The target is an RNA polymerase sigma-70 region 4 domain-containing protein from Acidimicrobiia.

Target sequence: MTAIDDPTARLVQALSDLEAAAQANVQRTRELQRRARALSRSLQAGKNIVDLVTSEEPPRMVELVTSNMAALETTGAEFRAAEALALRAEGLTIEAIADLFGVTRQRISALLKQKAAEPS

Starting minibinder: SAEEIVAILERLIDRFESLADELERAERSGDKELIERLEDQLASTLKNIRQIIKDNAAELGSTVEGLIILVRALSLYDKYASIFARHWWRIF

Nothing here is measured in a lab: the structures and the effect of each mutation are all computed predictions.

## Variant 1: L70V, V71K, F92K

The starting binder has no reliable placement on the target, so its contacts are unknown. Would L70V and V71K in its third helix, with F92K at its tip, help or hurt the interaction?

Result: Hurt, by prediction. Two greasy side chains become charged, but the placement stays uncertain and offers no explanation. The start remains the running best.

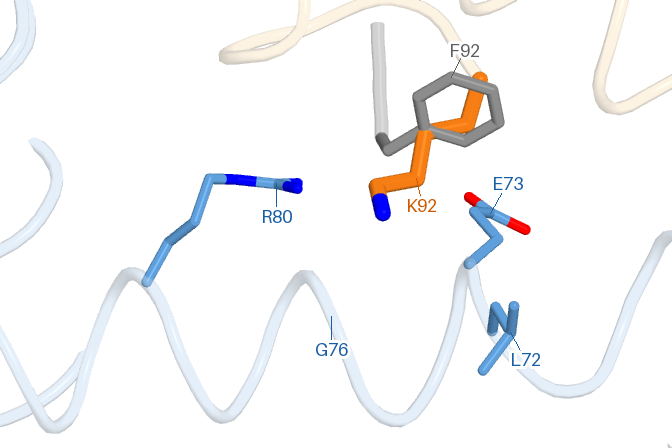
F92K near target L72, E73 and R80, with the old binder overlaid on the new pose, the old side chain gray, the new orange and target residues blue. Here and below, any dashes link polar atoms that lie close in one sampled model; only those that persist from model to model count as bonds in the text.

## Variant 2: A57Y, G61P, W89F

How does a variant with A57Y and G61P in helix 2 and W89F in helix 3 compare with the running best?

Result: Its predicted affinity falls short. Neither design docks convincingly, so contacts cannot tell us why.

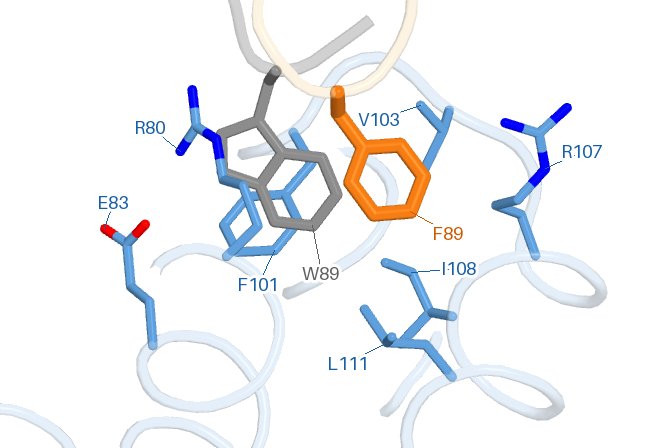
W89F beside target R80, E83 and F101.

## Variant 3: W89D

What is the binding outcome of W89D alone, which trades a large aromatic ring for a small acid?

Result: A predicted reduction, again with no trustworthy structure to interpret.

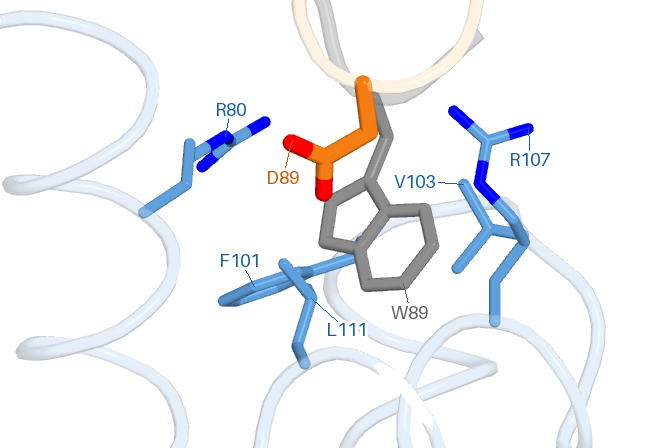
W89D near target R80, F101 and R107, with the old binder overlaid.

## Variant 4: G61N, A73F, L74A

G61N adds an amide to helix 2, while A73F and L74A shift bulk between neighbours in helix 3. Would they help or hurt?

Result: They help predicted binding, and this becomes the running best, now with a well-defined pose. Binder N61 hydrogen-bonds to target E56 and the V62 backbone, and rests against R60 and V62. Binder F73 covers target V65 and M69, while A74 grazes L32 and V65. A polar anchor beside a hydrophobic patch plausibly settles the binder, though no single mutation can take the credit.

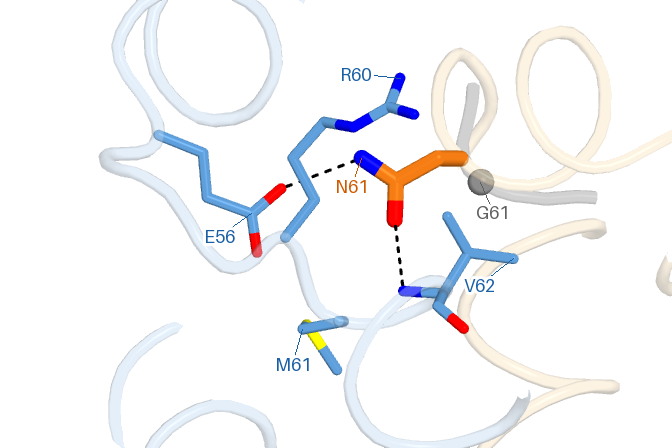
G61N among target E56, R60, M61 and V62.

## Variant 5: W89F

Binder W89 now nestles against target R80, F101, I108 and L111 and hydrogen-bonds to E83. How does W89F compare with the running best?

Result: The predictions match closely, and W89 stays. Phenylalanine keeps only the R80 and F101 contacts, suggesting that an aromatic ring there does most of this position's work.

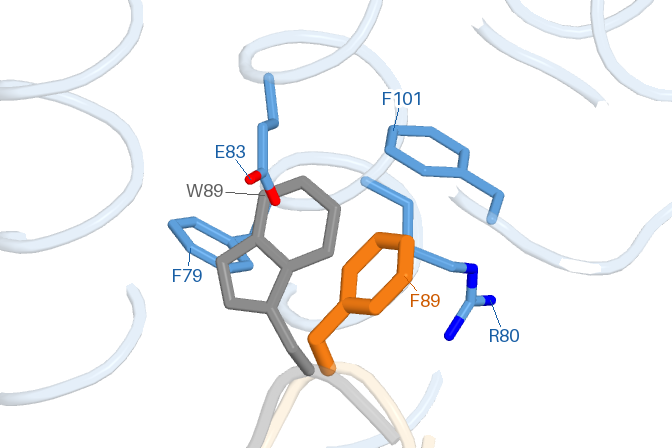
W89F near target F79, R80, E83 and F101, with the old binder overlaid.

## Variant 6: S62R

Binder S62, in helix 2, only brushes target V53. What does S62R do to binding?

Result: No meaningful predicted shift, so S62 stays. Arginine also just brushes V53, and binder I53 gains contact with target V65. The longer side chain apparently finds little to grip.

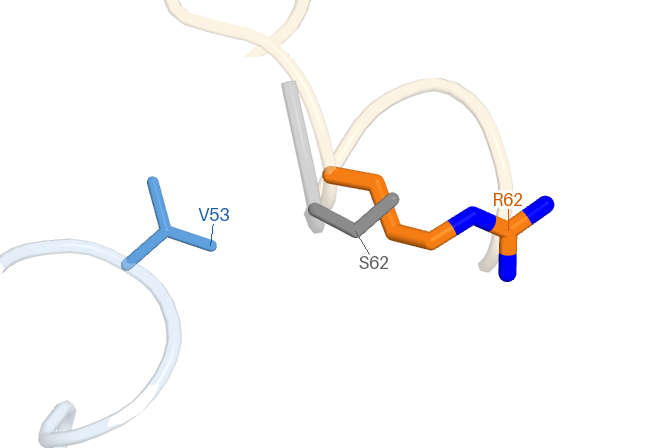
S62R beside target V53.

## Variant 7: S62P

Would S62P, at that same glancing contact with target V53, help or hurt?

Result: It hurts the modelled interaction. Proline skims target I49 and V53, but binder N61 loses both hydrogen bonds. Since arginine is tolerated here, the likely problem is proline's constrained backbone disturbing its neighbour.

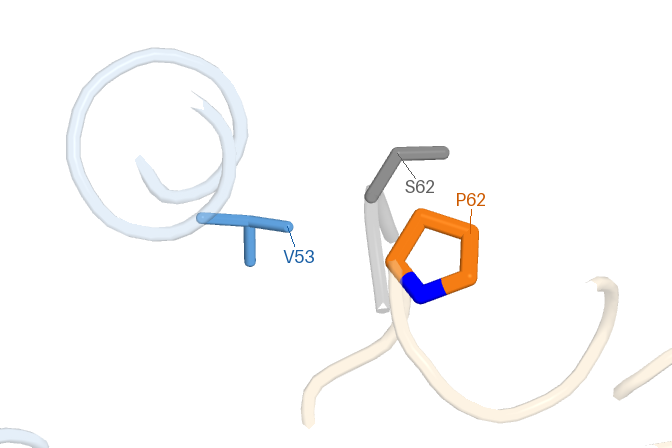
S62P beside target V53.

## Variant 8: N61Y

Binder N61 hydrogen-bonds to target E56 and the V62 backbone. How does N61Y measure up against the running best?

Result: It falls short in predicted affinity, and the pose becomes uncertain. Tyrosine's hydroxyl probably sits too far out to replace the compact amide.

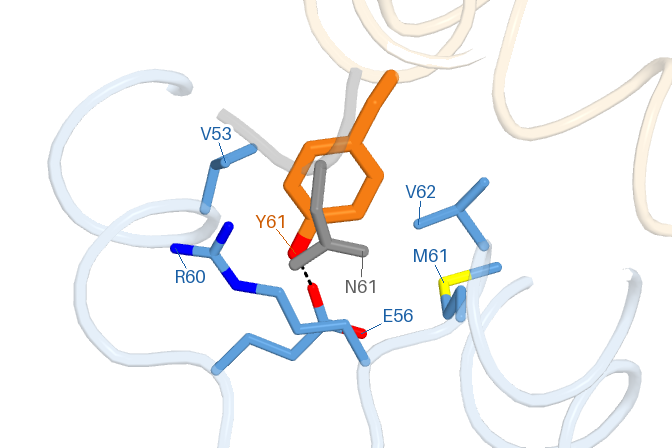
N61Y near target E56, R60 and V62.

## Variant 9: N61F

What is the outcome of N61F, which replaces the same hydrogen-bonding amide with a plain ring?

Result: A large reduction in predicted binding, with no dependable placement. Both aromatics lose, which suggests that this site needs a small polar group able to both donate and accept hydrogen bonds.

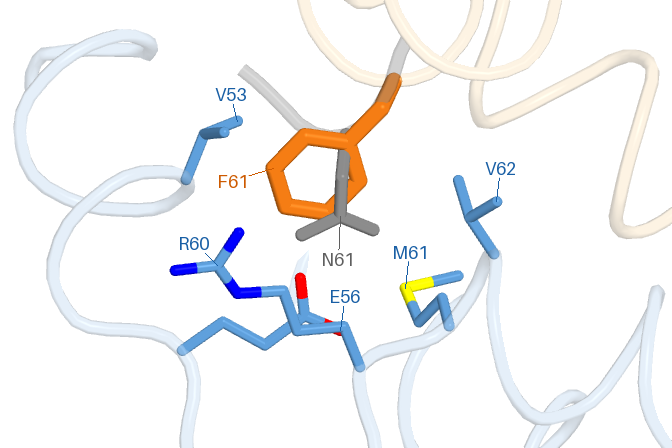
N61F near target E56, R60 and V62.

## Variant 10: L67I, A74L, R90Y

In binder helix 3, L67 lies against target L39 and M61, A74 grazes L32 and V65, and R90 sits near the similarly charged R107. Would L67I, A74L and R90Y help or hurt?

Result: They hurt badly in the prediction, and the pose is lost. Removing a possible charge repulsion does not rescue the combination. Branching at 67 or bulk at 74 might crowd the interface, but the effects cannot be separated.

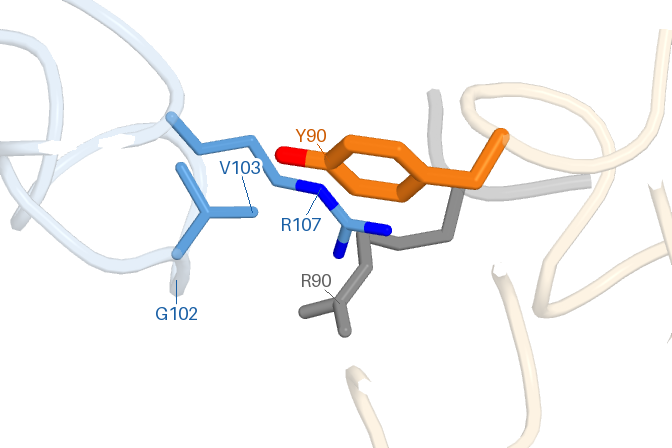
R90Y near target G102, V103 and R107.

## Variant 11: L67Q

L67Q puts a polar amide where binder leucine meets target L39 and M61. How does it compare with the running best?

Result: It is predicted to bind better, and is carried forward. Q67 keeps the M61 contact and hydrogen-bonds to target E56. Binder V64 takes over target L39, and binder S75 gains a hydrogen bond to Q33. Glutamine seems to suit this border between greasy and charged surface, giving E56 a second partner.

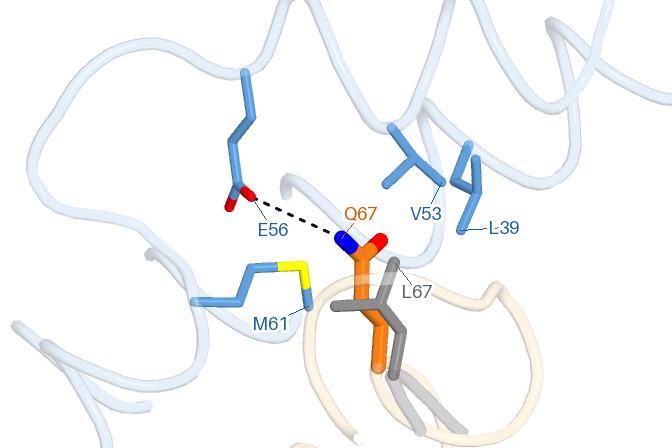
L67Q among target L39, V53, E56 and M61.

## Variant 12: I68M, V71N, A74V

Along helix 3, binder I68 skims target A36, V71 sits against L32, Q33 and A36, and A74 lightly meets T29, L32, V65 and N68. What follows from I68M, V71N and A74V?

Result: A large predicted reduction, leaving no clear docking. Burying an amide at 71 or enlarging 74 could be costly, though neither is tested alone.

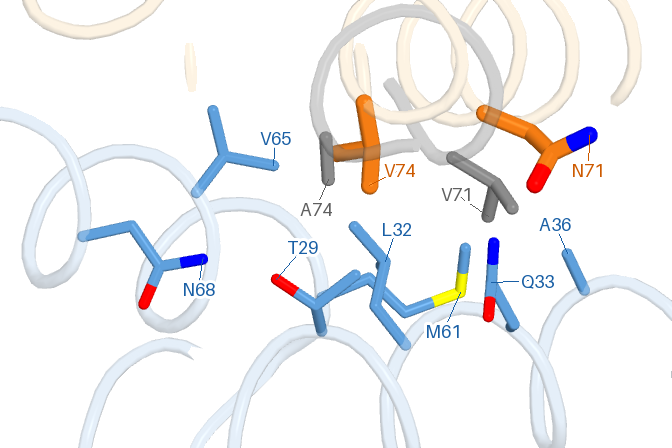
V71N and A74V near target L32, Q33, A36 and V65.

## Variant 13: V71A

Would V71A, trimming the binder side chain that meets target L32, Q33 and A36, help or hurt?

Result: It greatly hurts predicted binding. Alanine reaches only L32, and a new contact between binder W88 and target R80 does not compensate. Valine's two extra methyl groups probably fill space that matters.

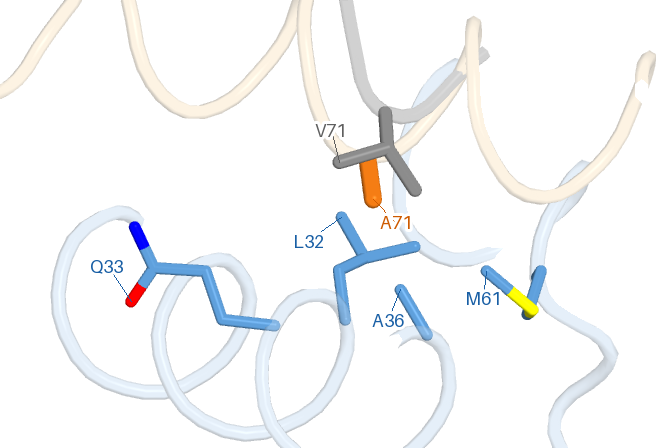
V71A beside target L32, Q33 and A36.

## Variant 14: V71L, F73M, Y77R

Binder V71 occupies that same patch, F73 covers target V65 and M69, and Y77 leans on L72. How does a helix 3 carrying V71L, F73M and Y77R compare?

Result: It falls far short of the running best in the prediction, with no settled pose. Reshaping three packing residues, and removing two rings, may spoil the hydrophobic fit.

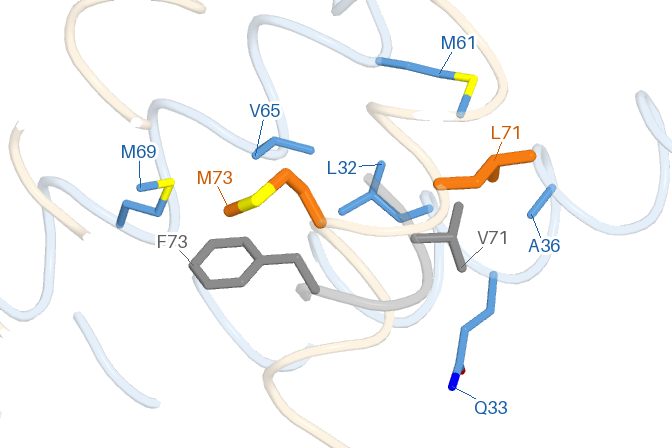
V71L and F73M near target L32, A36, V65 and M69.

## Variant 15: K54Y, S62W, L70I

In binder helix 2, K54 lies along target M69 and S62 brushes V53; in helix 3, L70 contacts target V62 and V65. What is the binding outcome of K54Y, S62W and L70I?

Result: A large predicted reduction. Two bulky rings and a shifted branch may fit poorly, but without a reliable pose the cause stays open.

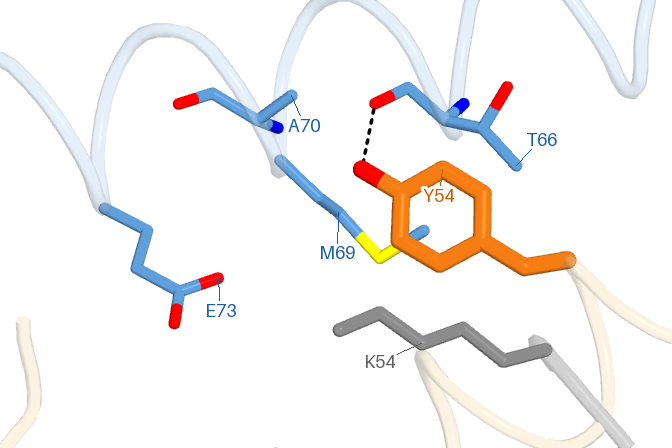
K54Y near target T66, M69 and E73.

## Variant 16: F92H

Binder F92, in the terminal loop, rests on target L72. Would F92H help or hurt?

Result: It helps, by prediction, and is kept. H92 leaves L72 and hydrogen-bonds through its backbone to target R80, while binder W88 loses contact with G76. The more polar ring may let the tail reposition, though a backbone bond does not explain why histidine in particular is favored.

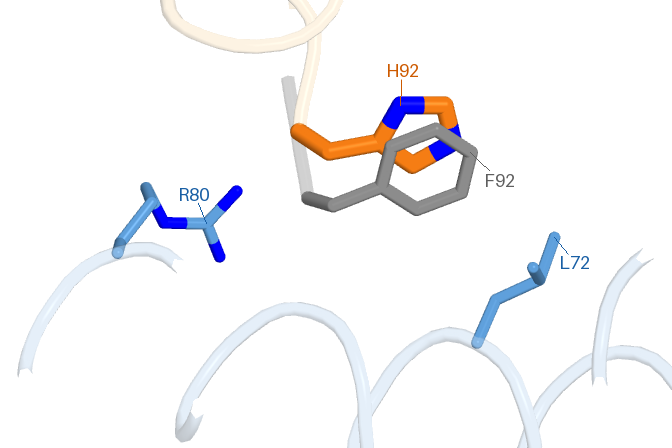
F92H near target L72 and R80.

## What the predictions favor

The overall best design carries G61N, L67Q, A73F, L74A and F92H, and is predicted to bind far better than the start.

Final sequence: SAEEIVAILERLIDRFESLADELERAERSGDKELIERLEDQLASTLKNIRQIIKDNAAELNSTVEGQIILVRFASLYDKYASIFARHWWRIH

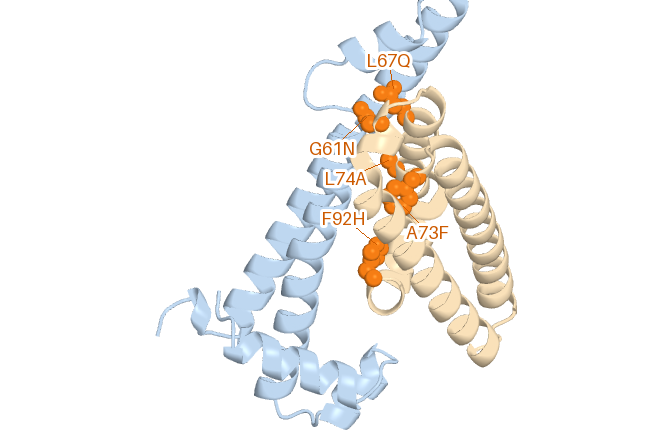
The final complex, with the target pale blue, the binder pale orange and side chains that differ from the start as orange spheres.

The predictions favor a closely fitted hydrophobic face on binder helix 3. The clearest case is V71, against target L32, Q33 and A36, where alanine appears too small. Binder L70, F73 and Y77 cover target V62, V65, M69 and L72, with a small A74 alongside, although these positions are tested only in combinations.

Beside that face, they favor amides: binder N61 and Q67 both hydrogen-bond to target E56. The final model also has salt bridges from binder K54 to target E73 and from binder D78 to target R30, neither tested alone. Near target R80 and F101, either tryptophan or phenylalanine serves at binder position 89, and histidine is preferred to phenylalanine at 92.

Binder position 62 accepts serine or arginine. The predictions argue against proline there, against aromatic rings at 61, and against shrinking V71.